Minibinder variants against a Leucobacter protein-tyrosine-phosphatase

The target was a protein-tyrosine-phosphatase from Leucobacter.

Target sequence: MAGSTTGAAVAAPLRVCFVCTGNICRSPMADVVFRALAERAGSGDRFAVTSRGTGDWHVGQQADARGRDAMRRAGYDGEAHRAAQLSDADIAGNDLLVALDRGHVDALRERGADPDRIVLLTEFDPEHPEDPDVFDPYYSEQPVYDRVLAQVERSCAVLLERLSARDAAGSAGPA

Starting binder sequence: QRRERLSRRARRRRIREIIEILQRIDSDYEVLEALTQTPKYRGVKELQRELEKIRRRREEQVEELAELLAQQ

Predicted starting complex, target first:
Amino acid sequence: MAGSTTGAAVAAPLRVCFVCTGNICRSPMADVVFRALAERAGSGDRFAVTSRGTGDWHVGQQADARGRDAMRRAGYDGEAHRAAQLSDADIAGNDLLVALDRGHVDALRERGADPDRIVLLTEFDPEHPEDPDVFDPYYSEQPVYDRVLAQVERSCAVLLERLSARDAAGSAGPA
Amino acid sequence: QRRERLSRRARRRRIREIIEILQRIDSDYEVLEALTQTPKYRGVKELQRELEKIRRRREEQVEELAELLAQQ
């Protein structure tokens, strides 16, 4: 099995943090989905995945129940998620800060994040949406949550492919 | 798109959904606005941005509701 059998020589994982406002709808989906996709691809040990909110009024809360339901029906488990606020340590310590919308990009920049480490999640959406913001489903019904999850899934899949290809090119022979 | 013409049954269901959404928006707005009056949150930019986003989402829902009602 492809596993982490060599603890002494393992390169530090790439630290990826998904950012939205409340950390109860969009960024928890991205966190859970990206982690699950990486694990299914056998590369879970290559990534340290988190998510955070720019605000703190939801800190400690579970992901929104409608998002948890969408995730469950799609084969993911978001039940363990608890909302956490983005800290200066998160900004300094993550290799990649993945914003869910342009407002989150602005918030990260205002906090002093390195712009070379900020990406917008929909940059990896293979459907190339005209609106680059992942829609906030909070005030919507279940079908909108399902559509947002689908967008997050396809975007995270491409992101994972891109990050994995870069890692393979840098460390492995054949690609 | 959400604003495509709908069957009569689907239109009535969407109207009910929007009314419920507006009630949740108004309830949440009241709570968040009250937080701005507390020392912890007075002047907090992220909360002000959230209130503005909620207000904009309310306007969008009211606009969709008006369009659906005009189709009756």
């Amino acid at each position: 099995m492809a596993g982490s059998t060599t603890g002494a020589a393992v390169a530090a994982p790439l630290r990826v943090c998904f950012v939205c406002t409340g950390n109860i709808c969009r960024s928890p989906m991205a966190d859970v989905v990206f982690r699950a996709l990486a694990e299914r691809a056998g590369s879970g040990d290559r990534f340290a995945v988190t998510s955070r909110g720019t605000g703190d009024w939801h800190v400690g809360q579970q992901a929104d129940a409608r998002g948890r339901d969408a995730m469950r029906r799609a084969g993911y488990d978001g039940e363990a998620h608890r909302a956490a606020q983005l800290s200066d340590a998160d900004i300094a310590g993550n290799d990649l800060l993945v914003a869910l919308d342009r407002g989150h990009v602005d918030a990260l920049r205002e906090r002093g994040a390195d712009p070379d480490r900020i990406v917008l999640l929909t940059e990896f959406d293979p459907e190339h949406p005209e609106d680059p913001d992942v829609f906030d489903p909070y005030y919507s019904e279940q079908p909108v949550y399902d559509r947002v999850l689908a967008q997050v899934e396809r975007s995270c899949a491409v992101l994972l492919e891109r990050l994995s290809a870069r890692d393979a090119a840098g460390s492995a022979g054949p690609a | 798109q959400r604003r495509e013409r709908l069957s009569r049954r689907a239109r009535r269901r969407r109207i009910r959904e929007i009314i419920e959404i507006l009630q949740r928006i108004d309830s949440d707005y009241e709570v968040l606005e009250a937080l701005t009056q507390t020392p912890k949150y007075r002047g907090v930019k992220e909360l002000q941005r959230e209130l503005e986003k909620i207000r904009r989402r309310r306007e969008e829902q009211v606009e969709e509701l008006a369009e659906l009602l005009a189709q009756q």

Nothing was measured in a lab: every structure and outcome here is a computed prediction.

1. With L47M, the binder's engagement with the target was predicted to be enhanced. Both leucine and methionine at this helix 2 position rested against target W57. Nearby, binder K40, Y41 and E46 gained hydrogen bonds to target Q85, the D56 backbone and T54, respectively. The more flexible methionine may have let these neighbours settle against the target loop. L47M was carried forward into the parent sequence, the best design so far.

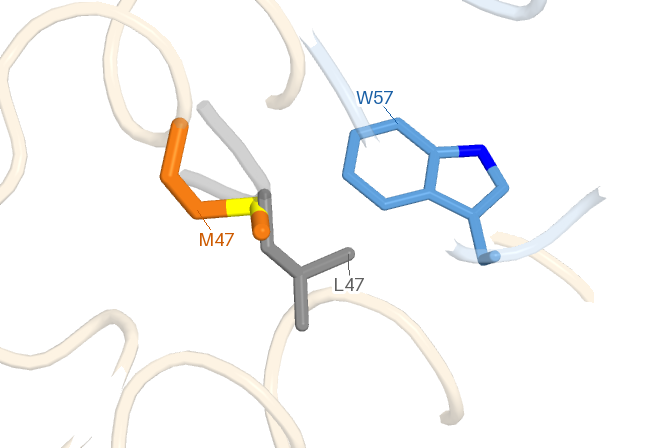
L47M beside target W57, with the old side chain gray, the new one orange and the target's residue blue. Only one of the repeated predictions is pictured each time, with dashes for its possible hydrogen bonds; the text counts only contacts that most of the models share.

2. In terms of predicted binding, E17R, I21K and R49N together made the binder far inferior to the parent sequence. In the parent, helix 1 residues E17 and I21 lay near target E141, and R49 in helix 2 formed a salt bridge with target E110. The variant could not be placed reliably on the target. Loss of that bridge may have contributed, but no mutation was tested alone.

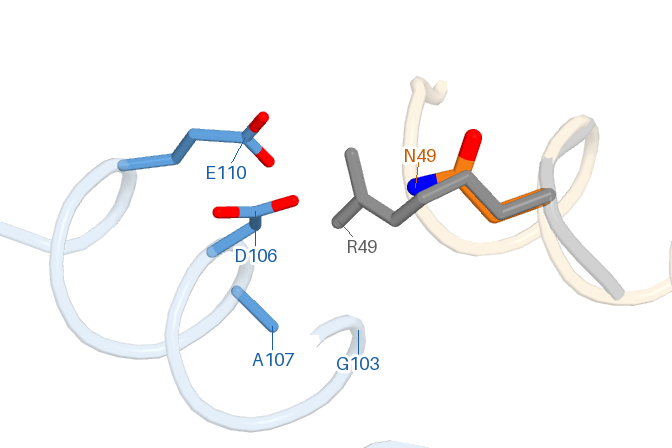
R49N with target G103, D106, A107 and E110, the variant overlaid on the parent's pose.

3. The computed outcome of Y41K was a large loss of binding. In the binder's loop, Y41 had hydrogen-bonded to the side chain and backbone of target D56 while lying against D56 and W57. With lysine, no dependable binding mode emerged. A positive charge near the aspartate was apparently no substitute for the ring and its hydroxyl.

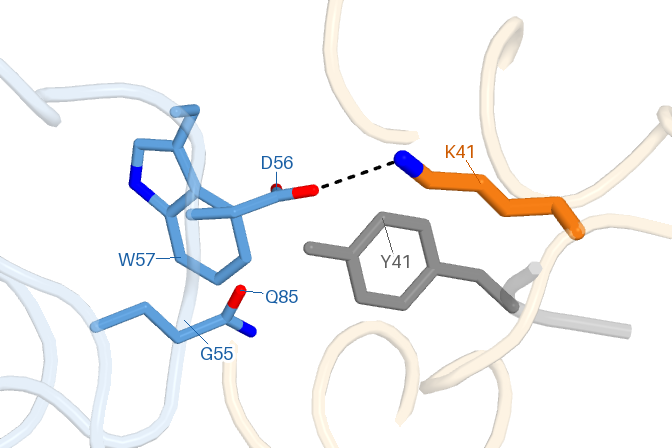
Y41K with target G55, D56, W57 and Q85.

4. Note on R57T: predicted binding went down. Binder R57, in helix 2, had leaned on target F135 and hydrogen-bonded to target S140 and the D136 backbone. Threonine touched only target Y139, and the binder's loop also lost hydrogen bonds. The shorter side chain probably could not span the distance that arginine had covered.

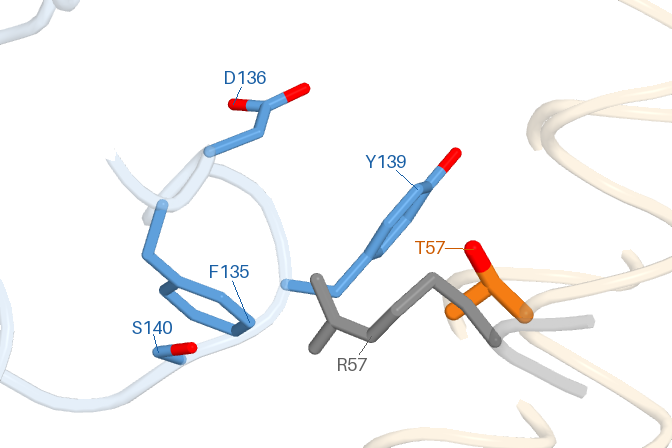
R57T with target F135, D136, Y139 and S140.

5. When the binder took on E17K, K40L and K53S, its modelled engagement was severely impaired. In the parent, loop residue K40 paired with target D56 and hydrogen-bonded to Q85, K53 in helix 2 paired with target D101, and E17 sat near target E141. The variant had no trustworthy placement. Removing lysines that faced acidic residues was a plausible cause, though the individual effects could not be separated.

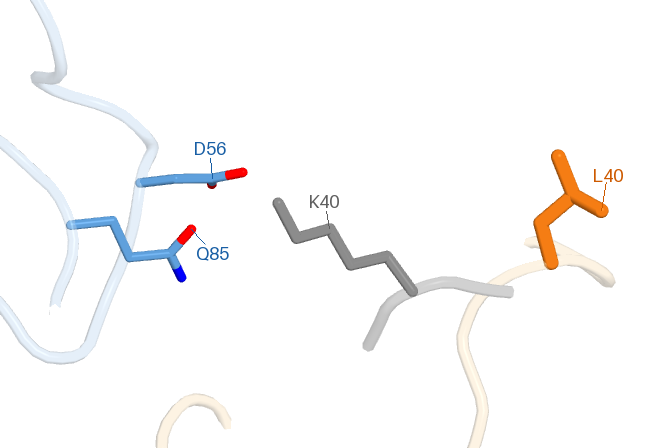
K40L with target D56 and Q85, the variant overlaid on the parent's pose.

6. For binding the target, E46R was predicted to leave the binder much worse than the parent sequence. E46, in helix 2, had hydrogen-bonded to target T54 and fitted against T54 and A107. Arginine's length and positive charge may have suited this patch poorly, but the modelled complex was too uncertain to show how.

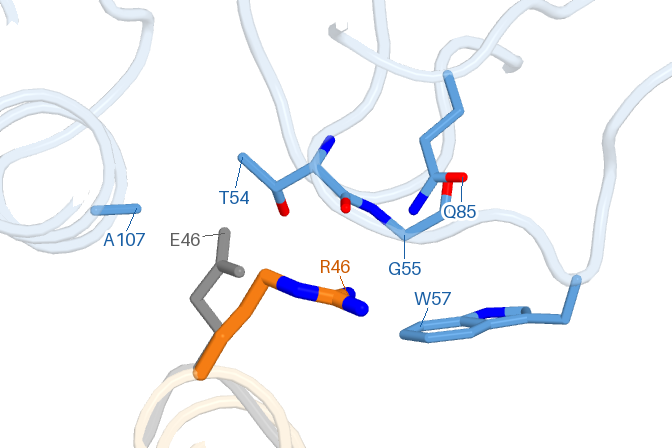
E46R with target T54, G55, W57, Q85 and A107, the variant overlaid on the parent's pose.

7. The outcome of L35K was no real change in predicted binding. L35, in helix 1, had lain against target W57, whereas lysine only grazed target D56. Binder K40 lost its links to target D56 and Q85, and binder Y41 its bond to the D56 backbone. The contacts did not explain why these losses cost so little. The parent kept L35.

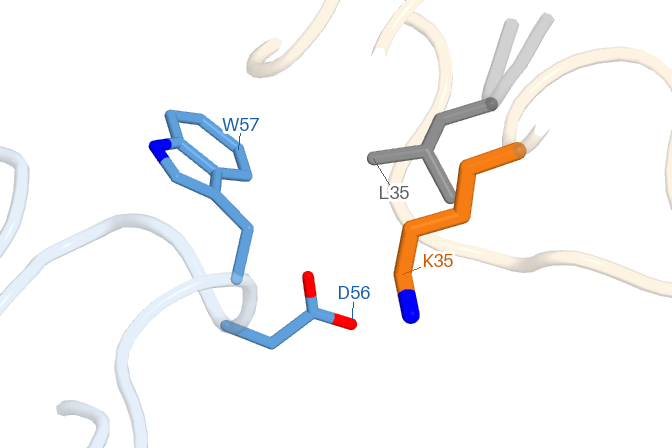
L35K with target D56 and W57.

8. Note on I54L: computed binding fell. Isoleucine at this helix 2 position had only brushed target Y139, and leucine met the ring more fully. The added contact did not account for the decline, although the branching of isoleucine may have fitted the space better.

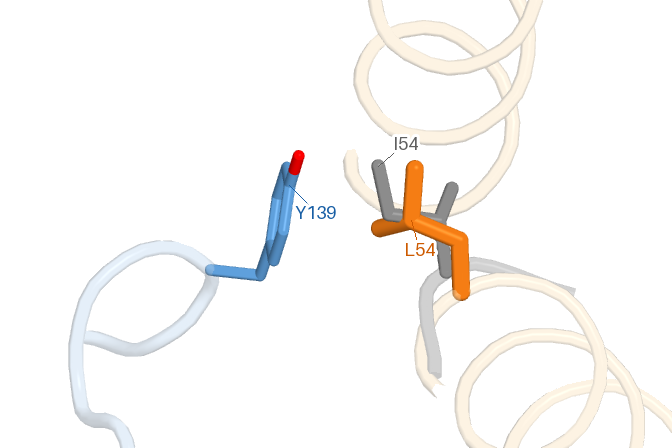
I54L with target Y139.

9. With I21T, D28L and K53L, engagement was expected to be greatly weakened. In the parent's helix 1, I21 lightly touched target Y139 and E141, and D28 hydrogen-bonded to Y139. Binder K53 formed a salt bridge with target D101. The design gave no reliable bound arrangement. Leucine could supply neither polar interaction, but the loss could not be assigned to any one mutation.

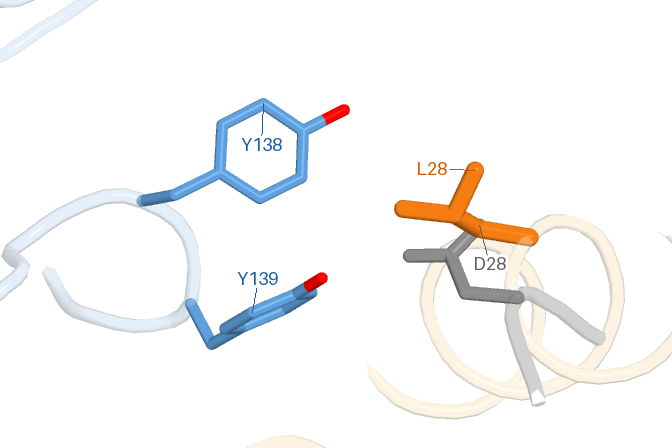
D28L with target Y138 and Y139.

10. In terms of modelled binding, E46W made the binder superior to the parent sequence. Tryptophan gave up the glutamate's hydrogen bond to target T54, but kept contact with T54 and A107 and extended onto target G55 and W57. Binder Y41 also gained a hydrogen bond to target Q85. The broad indole ring probably covered this patch more completely. E46W joined L47M in the parent sequence.

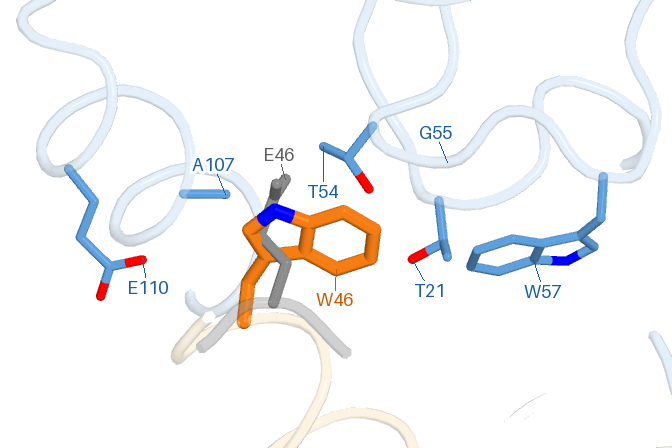
E46W with target T21, T54, G55, W57, A107 and E110.

11. The predicted outcome of E50H was a gain in binding. E50, in helix 2, had touched and hydrogen-bonded to target T21. Histidine lost the bond but lay against both T21 and target W57, so added ring packing may have outweighed the loss. E50H was carried forward.

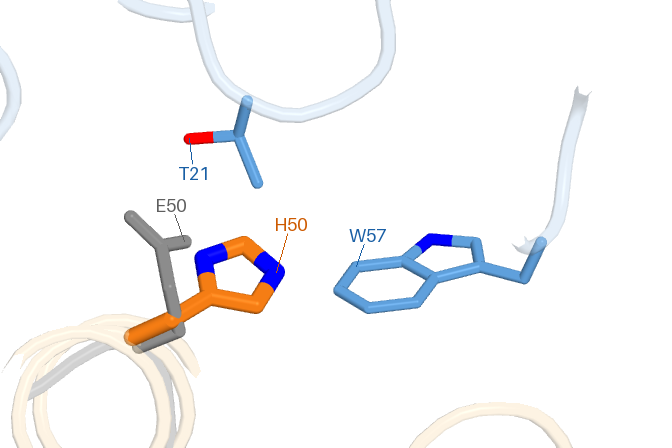
E50H with target T21 and W57.

12. Note on Q61L: predicted binding stayed put. Q61, farther along helix 2, had made no consistent contact with the target, and leucine only skimmed target Y139. The position seemed too peripheral for this swap to matter, and the parent sequence was unchanged.

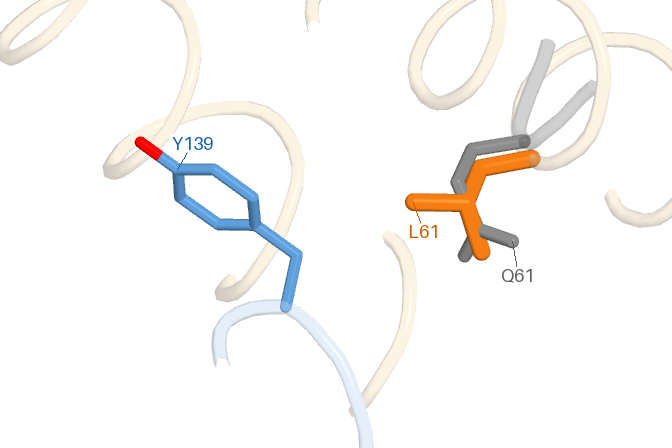
Q61L with target Y139.

13. When the binder took on I25Y, its computed engagement was impaired. Both side chains at this helix 1 position sat against target Y139, but other contacts shifted. Binder R24 gained a hold on Y139, and binder E20 replaced E17 near the like charge of target E141. Binder Y41 lost its bond to target Q85, and binder H50 came off target W57. The larger ring may have nudged the binder out of position.

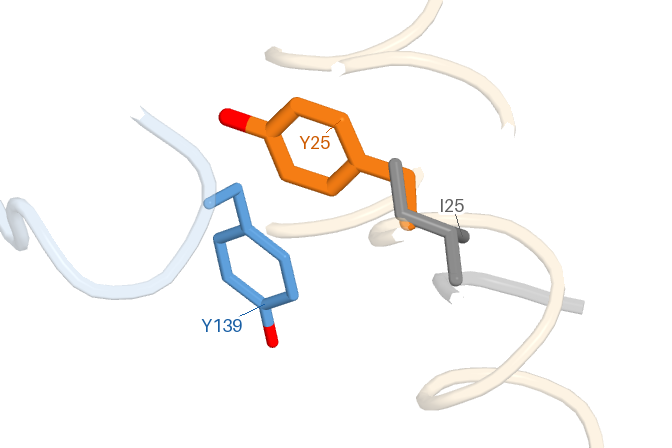
I25Y with target Y139.

14. In predicted binding, Y41S left the binder far inferior to the parent sequence. The loop tyrosine had hydrogen-bonded to target D56 and Q85 and rested on D56 and W57. With serine, the binder found no convincing position. Together with Y41K, this suggested that the site needed the reach and surface of the ring as well as a polar group.

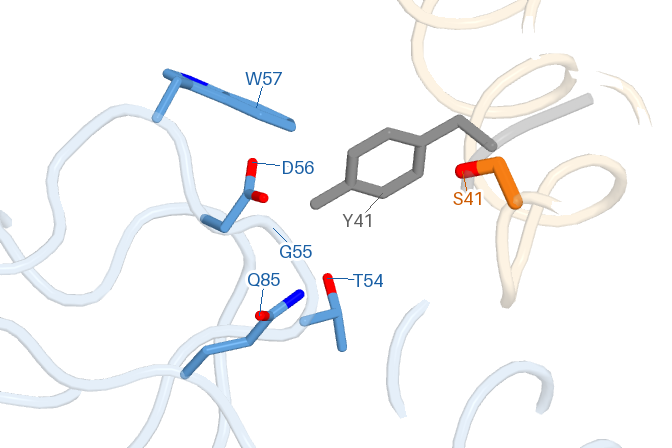
Y41S with target T54, G55, D56, W57 and Q85.

15. The modelled outcome of D28I was a steep loss of binding. Isoleucine in helix 1 still touched target Y139 but could not make the aspartate's hydrogen bond to it, and binder E20 came near the like-charged target E141. A polar partner for the tyrosine appeared to matter more here than hydrophobic contact, consistent with the design containing D28L.

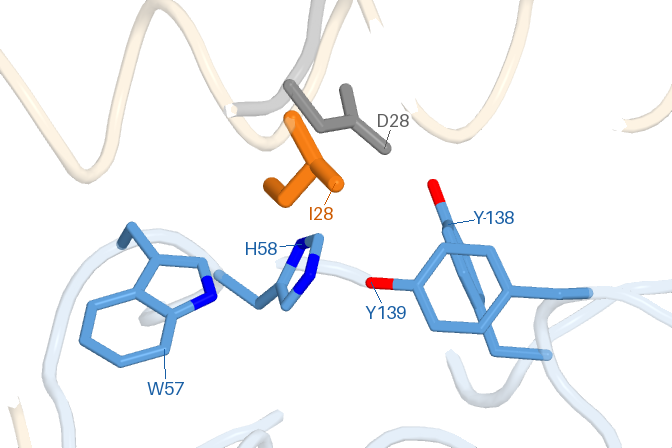
D28I with target W57, H58, Y138 and Y139.

16. Note on W46Y: predicted binding dropped sharply. Tyrosine kept the contacts with target T54, G55 and W57 and added a hydrogen bond to target Q85, but no longer reached target A107. The wider span of tryptophan may have mattered, though the contacts only partly explained so large a drop.

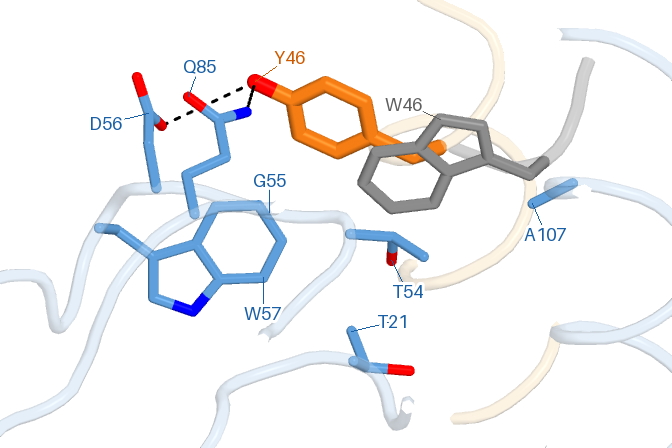
W46Y with target T21, T54, G55, D56, W57, Q85 and A107.

17. With L32P, engagement was predicted to be badly impaired. Proline touched target W57 as leucine had, while binder D28 moved its hydrogen bond from target Y139 to Y138. Proline lacks the backbone amide hydrogen that a helix relies on, so it probably distorted or destabilized helix 1.

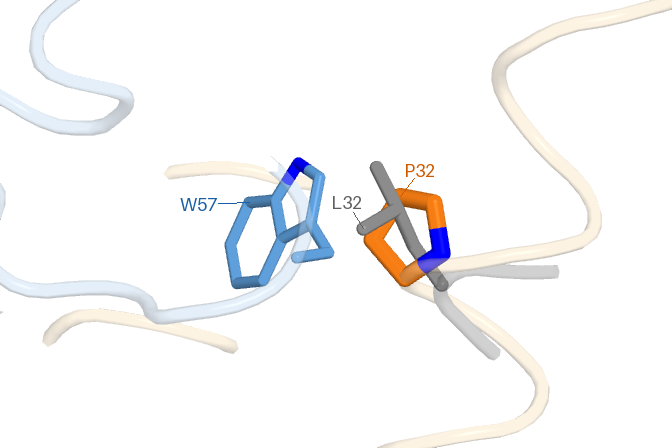
L32P with target W57.

18. In terms of computed binding, E17A, H50E and Q61L together made the binder superior to the parent sequence. A17 in helix 1 kept contact with target E141 without the glutamate's like charge. In helix 2, E50 regained its hydrogen bond to target T21 and gave up contact with target W57, while L61 brushed target Y139. Binder I21 and R24 gained packing against target S140 and Y139, respectively. Since Q61L alone had been neutral and histidine had earlier outranked glutamate at position 50, relief of repulsion at position 17 was a plausible explanation, but E17A was never tested alone. All three mutations were kept.

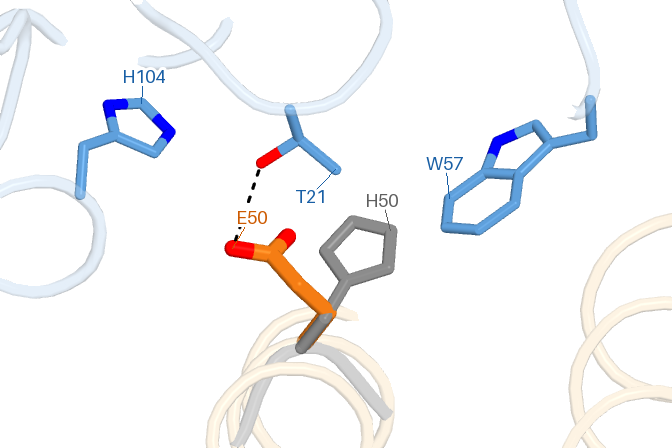
H50E with target T21, W57 and H104.

Design 18 ranked best overall, with predicted binding far better than the start and a confidently modelled interface. It differed from the starting binder by E17A, E46W, L47M and Q61L.

Final binder sequence: QRRERLSRRARRRRIRAIIEILQRIDSDYEVLEALTQTPKYRGVKWMQRELEKIRRRREELVEELAELLAQQ

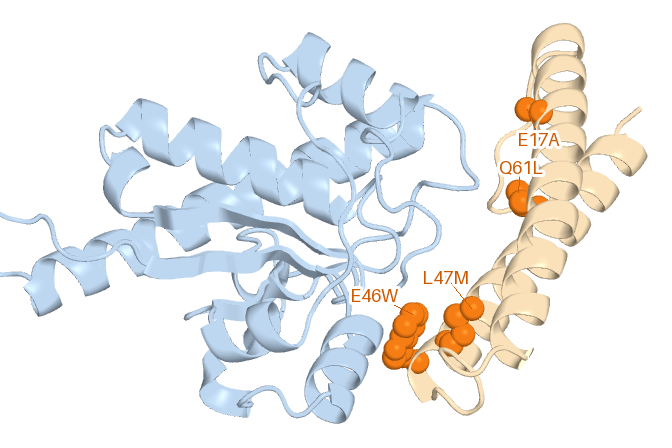
The whole final complex, with the target pale blue, the binder pale orange and the side chains that differ from the start as orange spheres.

The predictions favored a binder that covered two target loops. Around target T54 to W57, they favored tryptophan at binder position 46, methionine at 47, and a tyrosine at 41 that combined ring packing with hydrogen bonds to target D56 and Q85. Binder L32 and L35 also lay against target W57, although position 35 tolerated lysine. At binder position 50, next to target T21, histidine was preferred as a single mutation, but the best design carried glutamate.

Around target F135 to E141, the predictions favored a hydrogen-bonding aspartate at binder position 28, isoleucines at 25 and 54 against target Y139, and a long arginine at 57. The best design also placed a neutral A17 against target E141. Its basic residues matched the target's acids, with binder R13 and R14 facing E141, K40 facing D56, R49 facing E110 and K53 facing D101, though none of these was mutated alone.

The predictions disfavored lysine or serine at binder position 41, arginine or tyrosine at 46, a hydrophobic replacement at 28, tyrosine at 25, leucine at 54, threonine at 57 and proline at 32 within helix 1.